# Mutating an antibody against the Fe2+/Zn2+ uptake regulation protein from Flavobacteriales

Target, the Fe2+/Zn2+ uptake regulation protein: MNAEALLKSHGLRKTAGRLAVLALFSKEGKALSHSELQDGVTENVDRVTLYRILESFEQKGILHKVPDDQVSVKYALCDHEHEVGEAHSDNHAHFKCRVCGDTVCLDDSEIPQIQVPKGYVVEGSLLLISGLCAKCA

Starting antibody, heavy chain (VH) and light chain (VL): VH: QVQLVESGPGLVQPSQSLSITCTVSGFPLSKHNIHWVRQSPGKGLEWLGVILVLDITYYNAAFISRLSITKDNSKSQVFFKMNSLQPNDTAVYYCDRRDVRGRYERYWGQGTLVTVSA VL: DVLMTQSPLSLPVSLGDQASISCRSSQTLLRSDGSNYLEWYLQKPGQSPKLLIYKASNRAYGVPDRFSGSGSGTDFTLKISRVEAEDLGVYYCFQNLLYPSTFGGGTKLEIK

Backbone model:
């Protein structure tokens, strides 16, 4: 799926700012904060516009928020290879390397199901695994 | 095992087009970015362009008017086309893989020599 | 475009010497995540370039610890604490902060 098709399938028109954000996530292959995106986007995307793009992409299911032990919120690109779905859940684990600081999605893993008390409704799960990535080990 | 192999014409006449195919194996092309780099005797390494996982392309400004990079994920092939070759375009041309998911591995093809007759 | 300037262009050494290669960028390579998007490569004759250092100071897997990278912003250094014969070749710095990504001009490490 290319960038234009991804945007169209989520009800968004193509704009230069949206393409620039998708390009940076495609380039980096990791979770990024607003400030990292602002530093890495070379087009004329002001801070307010960037916030709106990130918010709309998260609401539409193009990006998801990533569990992190830091103050700043990070986002990651959702996996869309085999499915144009409605609501996405964050049902995969993430890995944070303590040396390089990168956080990546573990797309081939699922969060283990855990029994919850009767009457509880599960609306999501988050799992963050920490350690050393292959490059830093 | 990750492998990239460039296949090109070897010899090109001045003003003609160059087409190189990068065939990849050991990974899904749809999940990785593919860069193109060349090396000439006079200039060392030059970054030429990239095709990203969402088919977004960037080109070196010196080449943008004559360079096109495309791919076919189902065939695991990336296509490099450059028009209007001149003798100073003689170089070894490489494709290389850059990881998308925060990994810093970089895998290179062995390169293909392209000679443009003087 | 980000210009990358290496010095020296040629560095003759004796085996066992320390070697030092400089790379300067025309603009900062430091992102707000605290990382410098600067890489070092070695290319031996007849071979493709091989990654030595990423994010300015991190050794790639399998790279001997006699290689070290340092620097931040616009000034970067690759050091080899004790040159061995297999270290000979051409060293390149490379920025991957902004497209177009750019290489330095190269530094040939050769025996005196």
């Amino acid at each position: 799926m290319n960038a234009e098709a991804l945007l169209k399938s989520h009800g968004l028109r193509k704009t230069a700012g949206r393409l620039a954000v998708l390009a940076l996530f495609s380039k980096e292959g990791k979770a990024l904060s607003h400030s990292e995106l602002q530093d890495g986007v070379t087009e004329n995307v002001d801070r307010v516009t960037l916030y709106r793009i990130l918010e709309s992409f998260e609401q539409k299911g193009i990006l998801h928020k990533v569990p992190d032990d830091q103050v700043s919120v990070k986002y990651a690109l959702c996996d869309h290879e085999h499915e144009v779905g409605e609501a996405h859940s964050d049902n995969h684990a993430h890995f944070k390397c303590r040396v390089c600081g990168d956080t990546v999605c573990l797309d081939d893993s699922e969060i283990p199901q855990i029994q919850v008390p009767k009457g509880y409704v599960v609306e999501g799960s988050l799992l963050l695994i920490s350690g050393l990535c292959a490059k830093c080990a | 095992q990750v492998q990239l192999v460039e296949s090109g014409p070897g010899l090109v006449q001045p003003s003609q087009s160059l087409s190189i195919t990068c065939t990849v194996s050991g990974f899904p092309l749809s999940k990785h970015n593919i860069h193109w780099v060349r090396q000439s005797p006079g200039k060392g390494l030059e970054w030429l362009g990239v095709i990203l996982v969402l088919d977004i392309t960037y080109y070196n400004a010196a080449f943008i008017s004559r360079l096109s990079i495309t791919k076919d994920n189902s065939k695991s092939q990336v296509f490099f086309k450059m028009n209007s070759l001149q003798p100073n375009d003689t170089a070894v041309y490489y494709c290389d893989r850059r990881d998308v998911r925060g990994r810093y591995e970089r895998y290179w093809g062995q390169g293909t020599l392209v000679t443009v007759s003087a | 475009d980000v210009l990358m300037t290496q010095s020296p262009l040629s560095l003759p050494v004796s085996l066992g010497d320390q070697a030092s290669i400089s790379c300067r960028s025309s603009q900062t390579l430091l992102r707000s995540d605290g990382s410098n998007y600067l890489e070092w490569y070695l290319q031996k004759p007849g071979q493709s370039p091989k990654l030595l250092i990423y994010k300015a100071s991190n050794r790639a897997y399998g790279v001997p610890d006699r290689f070290s990278g340092s620097g931040s912003g616009t000034d970067f250094t690759l050091k080899i604490s004790r040159v061995e014969a297999e270290d000979l070749g051409v060293y390149y710095c490379f920025q991957n902060l902004l497209y177009p990504s750019t290489f330095g001009g190269g530094t040939k490490l050769e025996i005196k």

Every structure and every verdict on binding here is computed, reflecting how good the interface is predicted to be, with no experiment behind it. Residues are numbered sequentially along each chain as shown, not by an antibody numbering scheme.

## Heavy L54H/Y58I/Y104E

Q: Is binding better after heavy L54H/Y58I/Y104E, or not?

A: Not. It's predicted to be far worse, so the starting antibody remains the parent. In the parent, heavy L54 (CDR-H2) lies against target A3, L6 and L22 and pairs backbone to backbone with A3. Heavy Y58 (CDR-H2) covers target A23, while heavy Y104 (CDR-H3) covers target K135 and hydrogen-bonds to it through its backbone. The variant gives no dependable model of the complex, so its new contacts can't be read. Polar histidine probably suits the greasy surroundings of heavy 54 poorly, but three mutations share the blame.

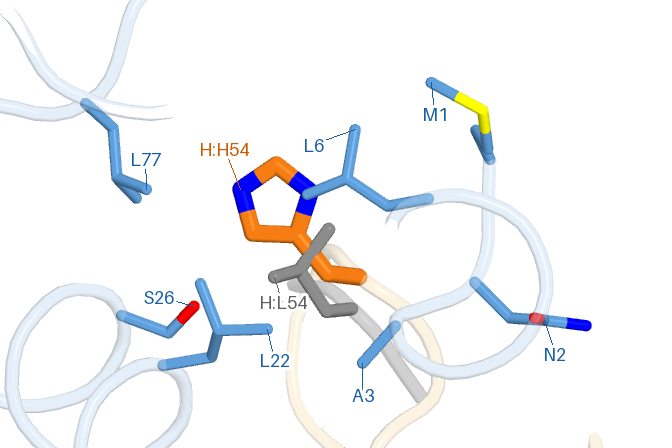
Heavy L54H near target A3, L6 and L22, with the old side chain in gray, the new one in orange and the target's residues in blue. Dashes in these pictures mark polar contacts in a single prediction; the text goes by what most predictions agree on, which may be fewer bonds.

## Heavy E105T/light L98F

Q: Is heavy E105T/light L98F harmful or helpful?

A: Neither, apparently: predicted binding is about the same, and the parent stays. Heavy E105 (CDR-H3) rests on target K135, and T105 makes only slight contact there. Light L98 (CDR-L3) grazes target K27, G40 and T42; F98 grazes K27 alone. Heavy L52 (CDR-H2) picks up a contact with target K27. Both mutated positions seem to lie at the margin of the interface, which would explain why little changes.

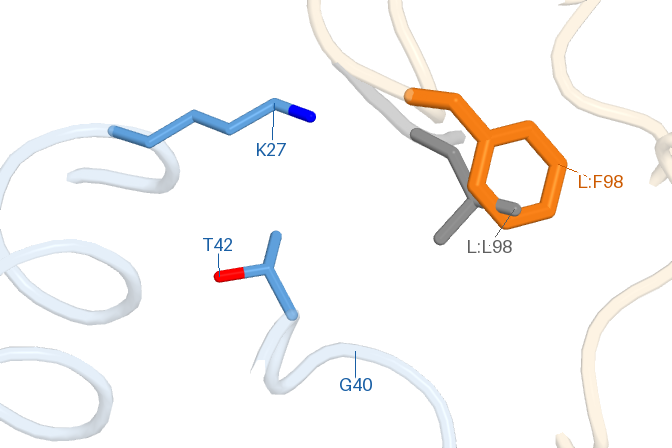
Light L98F beside target K27, G40 and T42.

## Heavy S30F/V100T

Q: Summarise the binding consequence of the heavy S30F/V100T variant for the target.

A: Predicted binding is essentially unaltered, and the parent stays. Heavy S30 (CDR-H1) only grazes target E81, whereas F30 lies against it. Heavy V100 (CDR-H3) gives up its contact and backbone pairing with target G29; T100 instead touches target E28 and uses its side chain to hydrogen-bond to E28's backbone. Elsewhere, heavy K31 loses its salt bridge with target E81, while heavy V53's backbone gains a hydrogen bond to target S26. Gains and losses plausibly cancel.

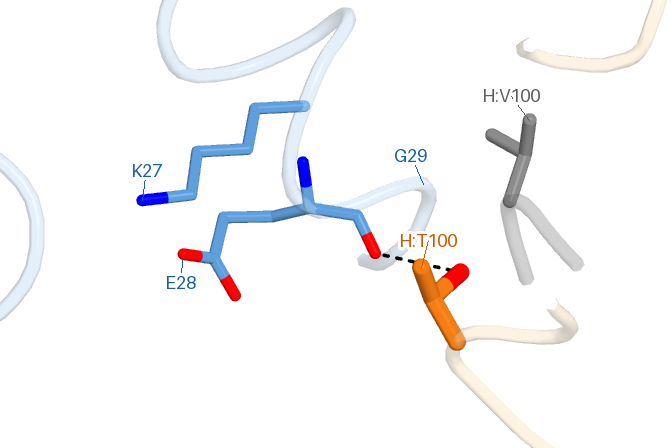
Heavy V100T near target K27, E28 and G29, with the old binder laid onto the new pose.

## Heavy L52V/I56Y/light R31Y

Q: Does heavy L52V/I56Y/light R31Y strengthen how the binder holds onto the target?

A: No, binding is predicted to get far weaker, and the parent stays. Heavy L52 (CDR-H2) covers target A23 and S26. Heavy I56 (CDR-H2) sits against target A3, L22 and A23. Light R31 (CDR-L1) forms a salt bridge with target E28 and touches E36 and D39, though it also lies near the like-charged K27. With all three replaced, the modelled complex can't be trusted. Bulky tyrosine may crowd the small hydrophobic site at heavy 56, but this variant can't single out a culprit.

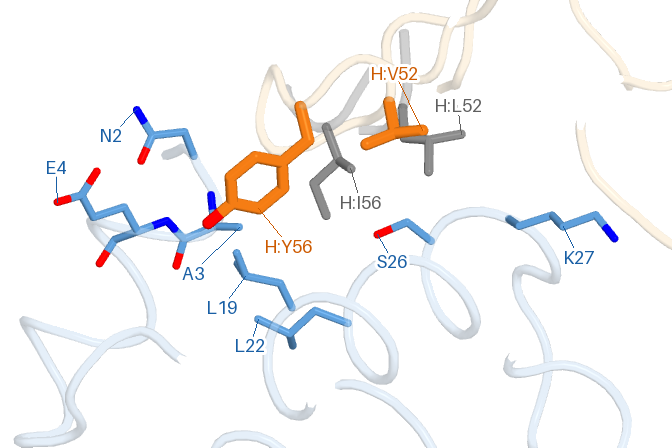
Heavy I56Y and L52V near target A3, L22 and S26, with the variant laid onto the earlier design's pose.

## Heavy R106H/light R31S/Y54G

Q: Is binding better after heavy R106H/light R31S/Y54G, or not?

A: Not better; it is predicted to be about the same, and the parent stays. Heavy 106 (CDR-H3) has no lasting target contact before or after. Light S31 loses all that R31 had, including the salt bridge with target E28, and light G54 (framework) no longer covers target K135. In partial exchange, light Y37 (CDR-L1) hydrogen-bonds to target E28 and light S32 (CDR-L1) touches target D39. Light R31's charge thus seems dispensable in this setting, perhaps because of that exchange.

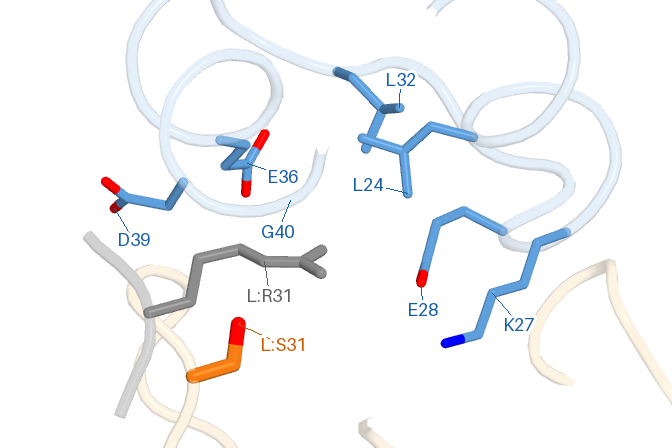
Light R31S near target K27, E28, E36 and D39.

## Heavy S30R/light S32A

Q: Is heavy S30R/light S32A harmful or helpful?

A: Helpful, apparently: binding is predicted to be better, and both mutations enter the new parent. Heavy R30 forms salt bridges with target D79 and E81, where S30 only grazed E81. Light A32 loses the side-chain hydrogen bonds that S32 made to target S35 and D39, but keeps its backbone bond to D39 and lies against it. Heavy K31 loses its salt bridge with target E81, and light K55 (CDR-L2) loses one with target D102. Arginine's positive charge suits the acidic pair, a likely but unisolated source of the gain.

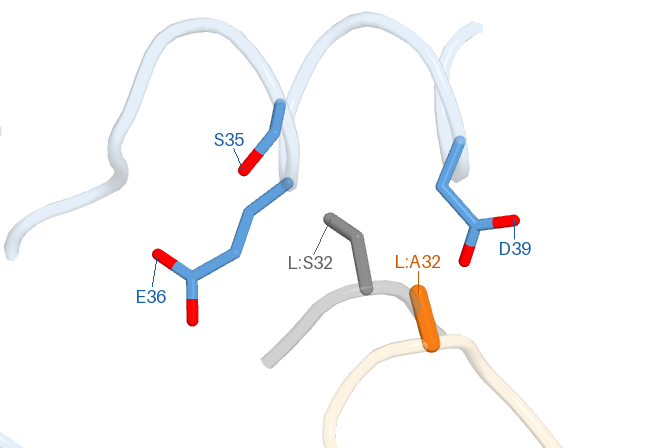
Light S32A beside target S35, E36 and D39.

## Heavy D55E/light D33N/L97I

Q: Summarise the binding consequence of the heavy D55E/light D33N/L97I variant for the target.

A: Enhanced binding is predicted, and all three mutations join the parent. Heavy E55 (CDR-H2) touches target N2 just as D55 did. Light D33 (CDR-L1) only skims target K30 and E36; N33 settles against E36. Light I97 (CDR-L3) loses L97's backbone hydrogen bond to target K27. Light R31 trades its salt bridge with target E28 for a side-chain hydrogen bond to D39's backbone. Removing a negative charge beside acidic E36 may help, though the contacts don't show which mutation matters most.

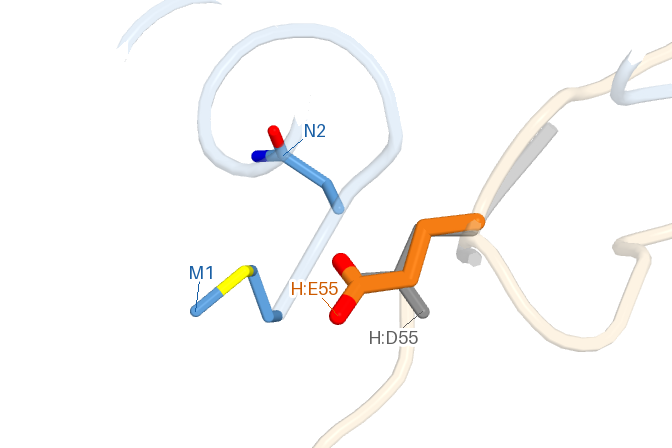
Heavy D55E beside target M1 and N2.

## Heavy R30S/H32Y/G102F

Q: Does heavy R30S/H32Y/G102F strengthen how the binder holds onto the target?

A: No, binding is predicted to stay roughly where it was, and the parent is kept. Heavy S30 swaps R30's salt bridges with target D79 and E81 for a hydrogen bond to E81. Heavy 32 (CDR-H1) has no lasting contact either way. Heavy G102 (CDR-H3) merely skims target A134 and K135, whereas F102 covers target V104. The new hydrophobic contact may offset the lost charge pairing, but the combination can't prove it.

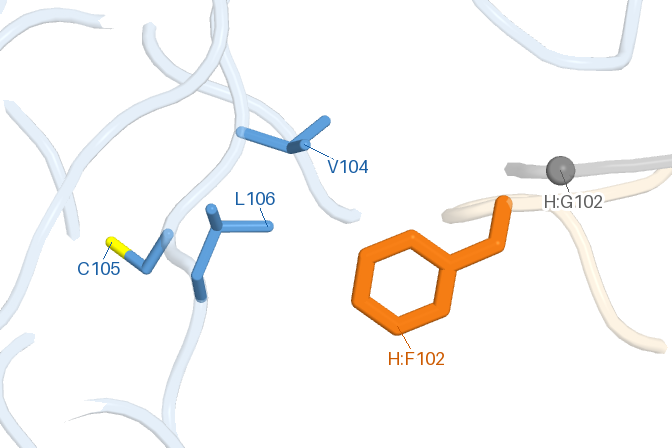
Heavy G102F near target V104, C105 and L106.

## Heavy L54E/R103Y/light R31K

Q: Is binding better after heavy L54E/R103Y/light R31K, or not?

A: Not. It's predicted to be far worse, and the parent stays. Heavy L54 still lies among target A3, L6 and L22. Heavy R103 (CDR-H3) only skims target A134, and light R31 hydrogen-bonds to target D39's backbone. No reliable arrangement emerges for the variant. A negative charge at heavy 54 would sit badly among hydrophobic side chains, which makes L54E a reasonable suspect, though not an isolated one.

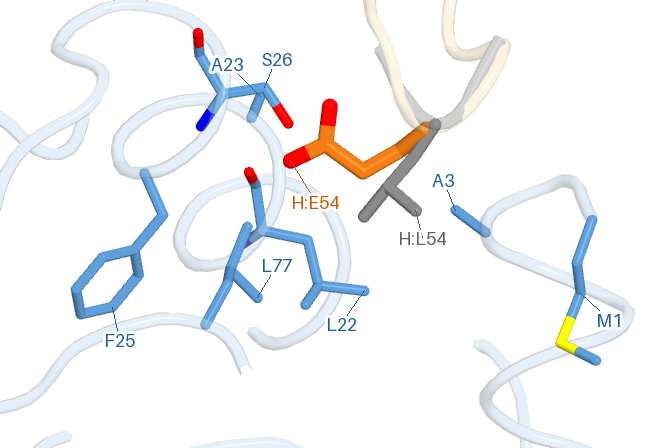
Heavy L54E near target A3, L22 and A23, with the variant laid onto the earlier design's pose.

## Heavy V100F/R101M/light A32Y

Q: Is heavy V100F/R101M/light A32Y harmful or helpful?

A: Neither, apparently: predicted binding is about the same, and the parent stays. Heavy F100 touches target E28 and G29 as V100 did. Heavy M101 (CDR-H3) still covers target V104 but lacks R101's salt bridge with D107 and side-chain hydrogen bond to G29's backbone. Light Y32 keeps the backbone bond to target D39 and adds contact with S35. That extra contact may help compensate for the lost charge pairing.

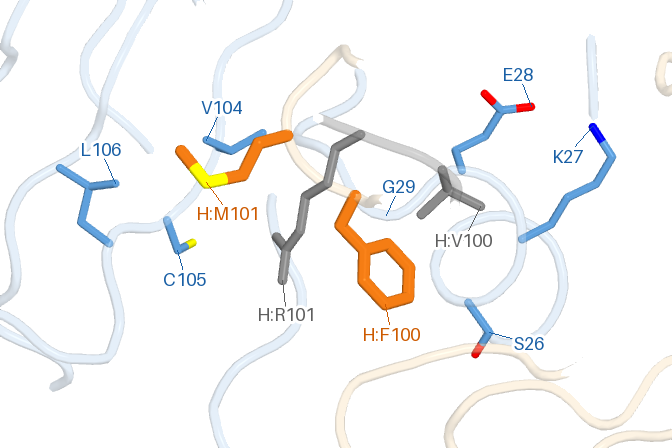
Heavy V100F and R101M near target E28, G29 and V104.

## Heavy R30K/light R31Y/I97D

Q: Summarise the binding consequence of the heavy R30K/light R31Y/I97D variant for the target.

A: Greatly reduced binding is predicted, and the parent stays. Heavy K30 keeps the salt bridge with target E81 but loses the one with D79. Light Y31 drops the hydrogen bond to target D39's backbone and finds no lasting contact. Light D97 gains a backbone hydrogen bond to target K27. Heavy L52 and Y58 both leave target A23, and heavy V100 leaves target E28. These losses point the right way, but they don't fully explain so large a drop or identify its cause.

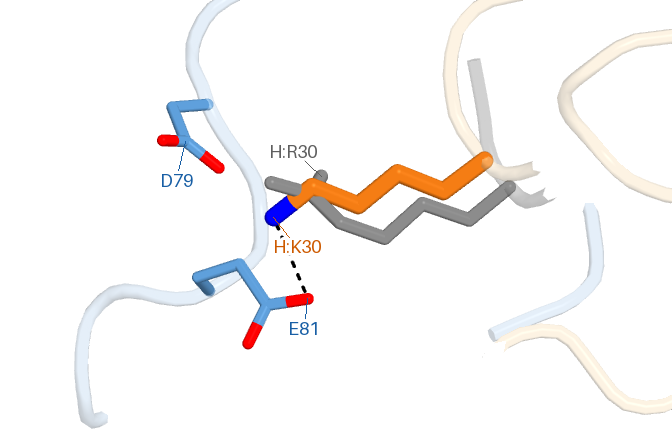
Heavy R30K beside target D79 and E81.

## Heavy P28S/R98L/G102F

Q: Does heavy P28S/R98L/G102F strengthen how the binder holds onto the target?

A: Yes, it is predicted to strengthen binding, and all three mutations are carried forward. Heavy 28 (CDR-H1) and heavy 98 (CDR-H3) have no lasting target contact before or after, so any part they play is invisible here. Heavy F102 covers target V104 and L106, where G102 had only skimmed A134 and K135. The backbones of heavy V100 and R101 also gain hydrogen bonds to target K135, while light Y54 leaves it. An aromatic ring on a hydrophobic patch is a sensible explanation, but not a proven one.

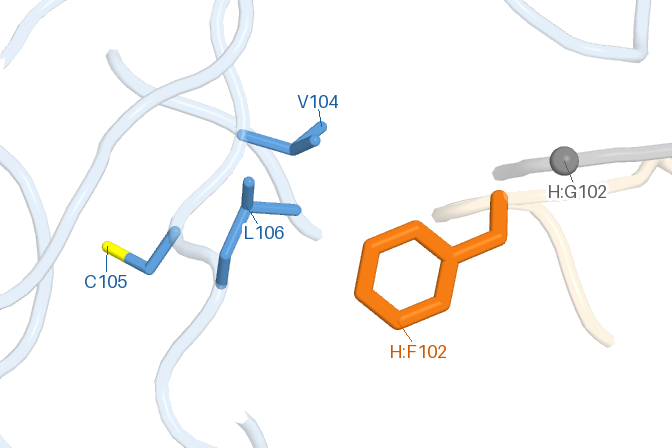
Heavy G102F near target V104, C105 and L106.

## Heavy L54N/light L98R

Q: Is binding better after heavy L54N/light L98R, or not?

A: Not. It's predicted to be far worse, and the parent stays. Heavy L54 holds its place against target A3, L6 and L22, and light L98 now touches target T42. The variant's modelled interface is too uncertain to read. Asparagine's polar side chain is a poor match for the hydrophobic site, though light L98R may contribute as well.

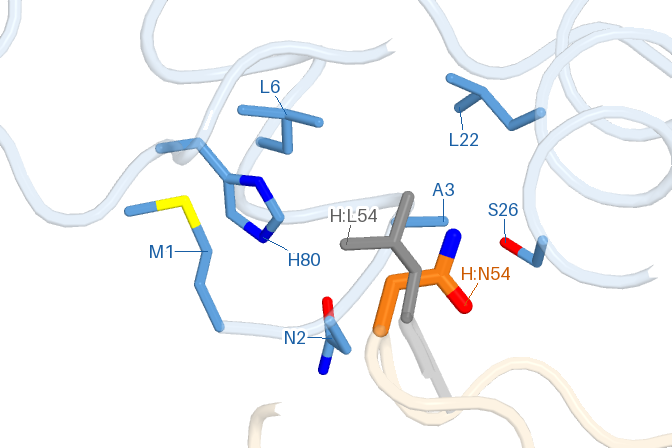
Heavy L54N near target A3, L6 and L22, with the variant laid onto the earlier design's pose.

## Heavy L52I/L54S/F102Y

Q: Is heavy L52I/L54S/F102Y harmful or helpful?

A: Harmful, apparently: predicted binding is far worse, and the parent stays. Heavy L52 covers target A23 and S26, L54 fills its usual site by A3, L6 and L22, and F102 covers V104 and L106. Once again, no believable interface survives. Serine is small and polar, so it would leave much of leucine's hydrophobic contact unfilled, but the three mutations aren't separated here.

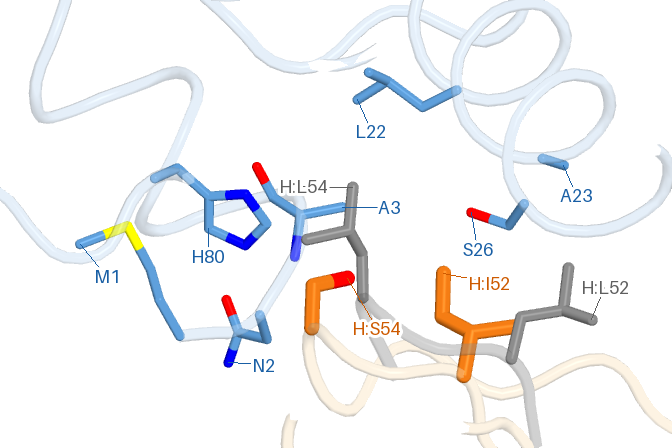
Heavy L54S and L52I near target A3, L22 and A23, with the variant laid onto the earlier design's pose.

## Heavy R30S/F102Y

Q: Summarise the binding consequence of the heavy R30S/F102Y variant for the target.

A: Predicted binding is about the same, and the parent stays. Heavy S30 again replaces the salt bridges to target D79 and E81 with a hydrogen bond to E81. Heavy Y102 leaves target V104 and L106, touches A134 and pairs backbone to backbone with K135, which light Y54 now covers too. Those new contacts may make up for the old. Since F102Y is tolerated here, it is a less likely cause of the preceding collapse.

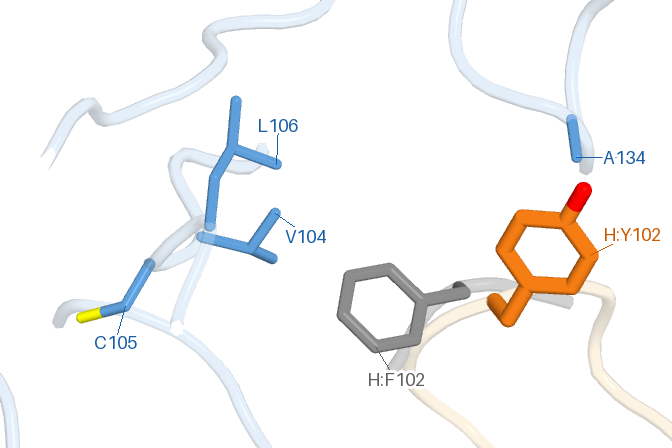
Heavy F102Y near target V104, L106 and A134.

## The best design

The overall best is the parent that emerged from heavy P28S/R98L/G102F. It also carries heavy S30R/D55E and light S32A/D33N/L97I, and is predicted to bind far better than the starting antibody.

Final antibody, heavy chain and light chain: VH: QVQLVESGPGLVQPSQSLSITCTVSGFSLRKHNIHWVRQSPGKGLEWLGVILVLEITYYNAAFISRLSITKDNSKSQVFFKMNSLQPNDTAVYYCDRLDVRFRYERYWGQGTLVTVSA VL: DVLMTQSPLSLPVSLGDQASISCRSSQTLLRANGSNYLEWYLQKPGQSPKLLIYKASNRAYGVPDRFSGSGSGTDFTLKISRVEAEDLGVYYCFQNILYPSTFGGGTKLEIK

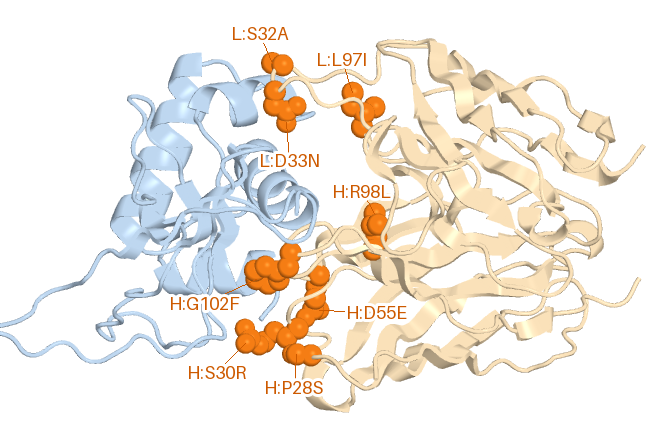
The whole final complex, with the target in pale blue, the binder in pale orange and the side chains that differ from the start as orange spheres.

## What this target wants from a binder

The predictions favor a hydrophobic core from CDR-H2. Heavy 54 should stay leucine, facing target A3, L6 and L22: histidine, glutamate, asparagine and serine each appear in a variant that fares far worse, though never alone. Heavy L52 and I56 are also best left as they are, since their replacements appear only in such variants.

Around that core, charge should complement charge. Arginine at heavy 30 suits target D79 and E81, although serine there is tolerated in two combinations. At heavy 102, an aromatic side chain fits: phenylalanine reaches target V104 and L106, and tyrosine looks comparable when paired with R30S. Near target E36, asparagine at light 33 seems preferable to aspartate, but that rests on one combined variant.

Other positions are more forgiving. Light 32 accepts alanine or tyrosine while its backbone keeps hold of target D39. Light 31 accepts serine in one setting, yet tyrosine and lysine appear only in failing combinations. Above all, avoid polar or charged side chains at heavy 54, and treat light L98R and I97D with caution, as neither was tested alone.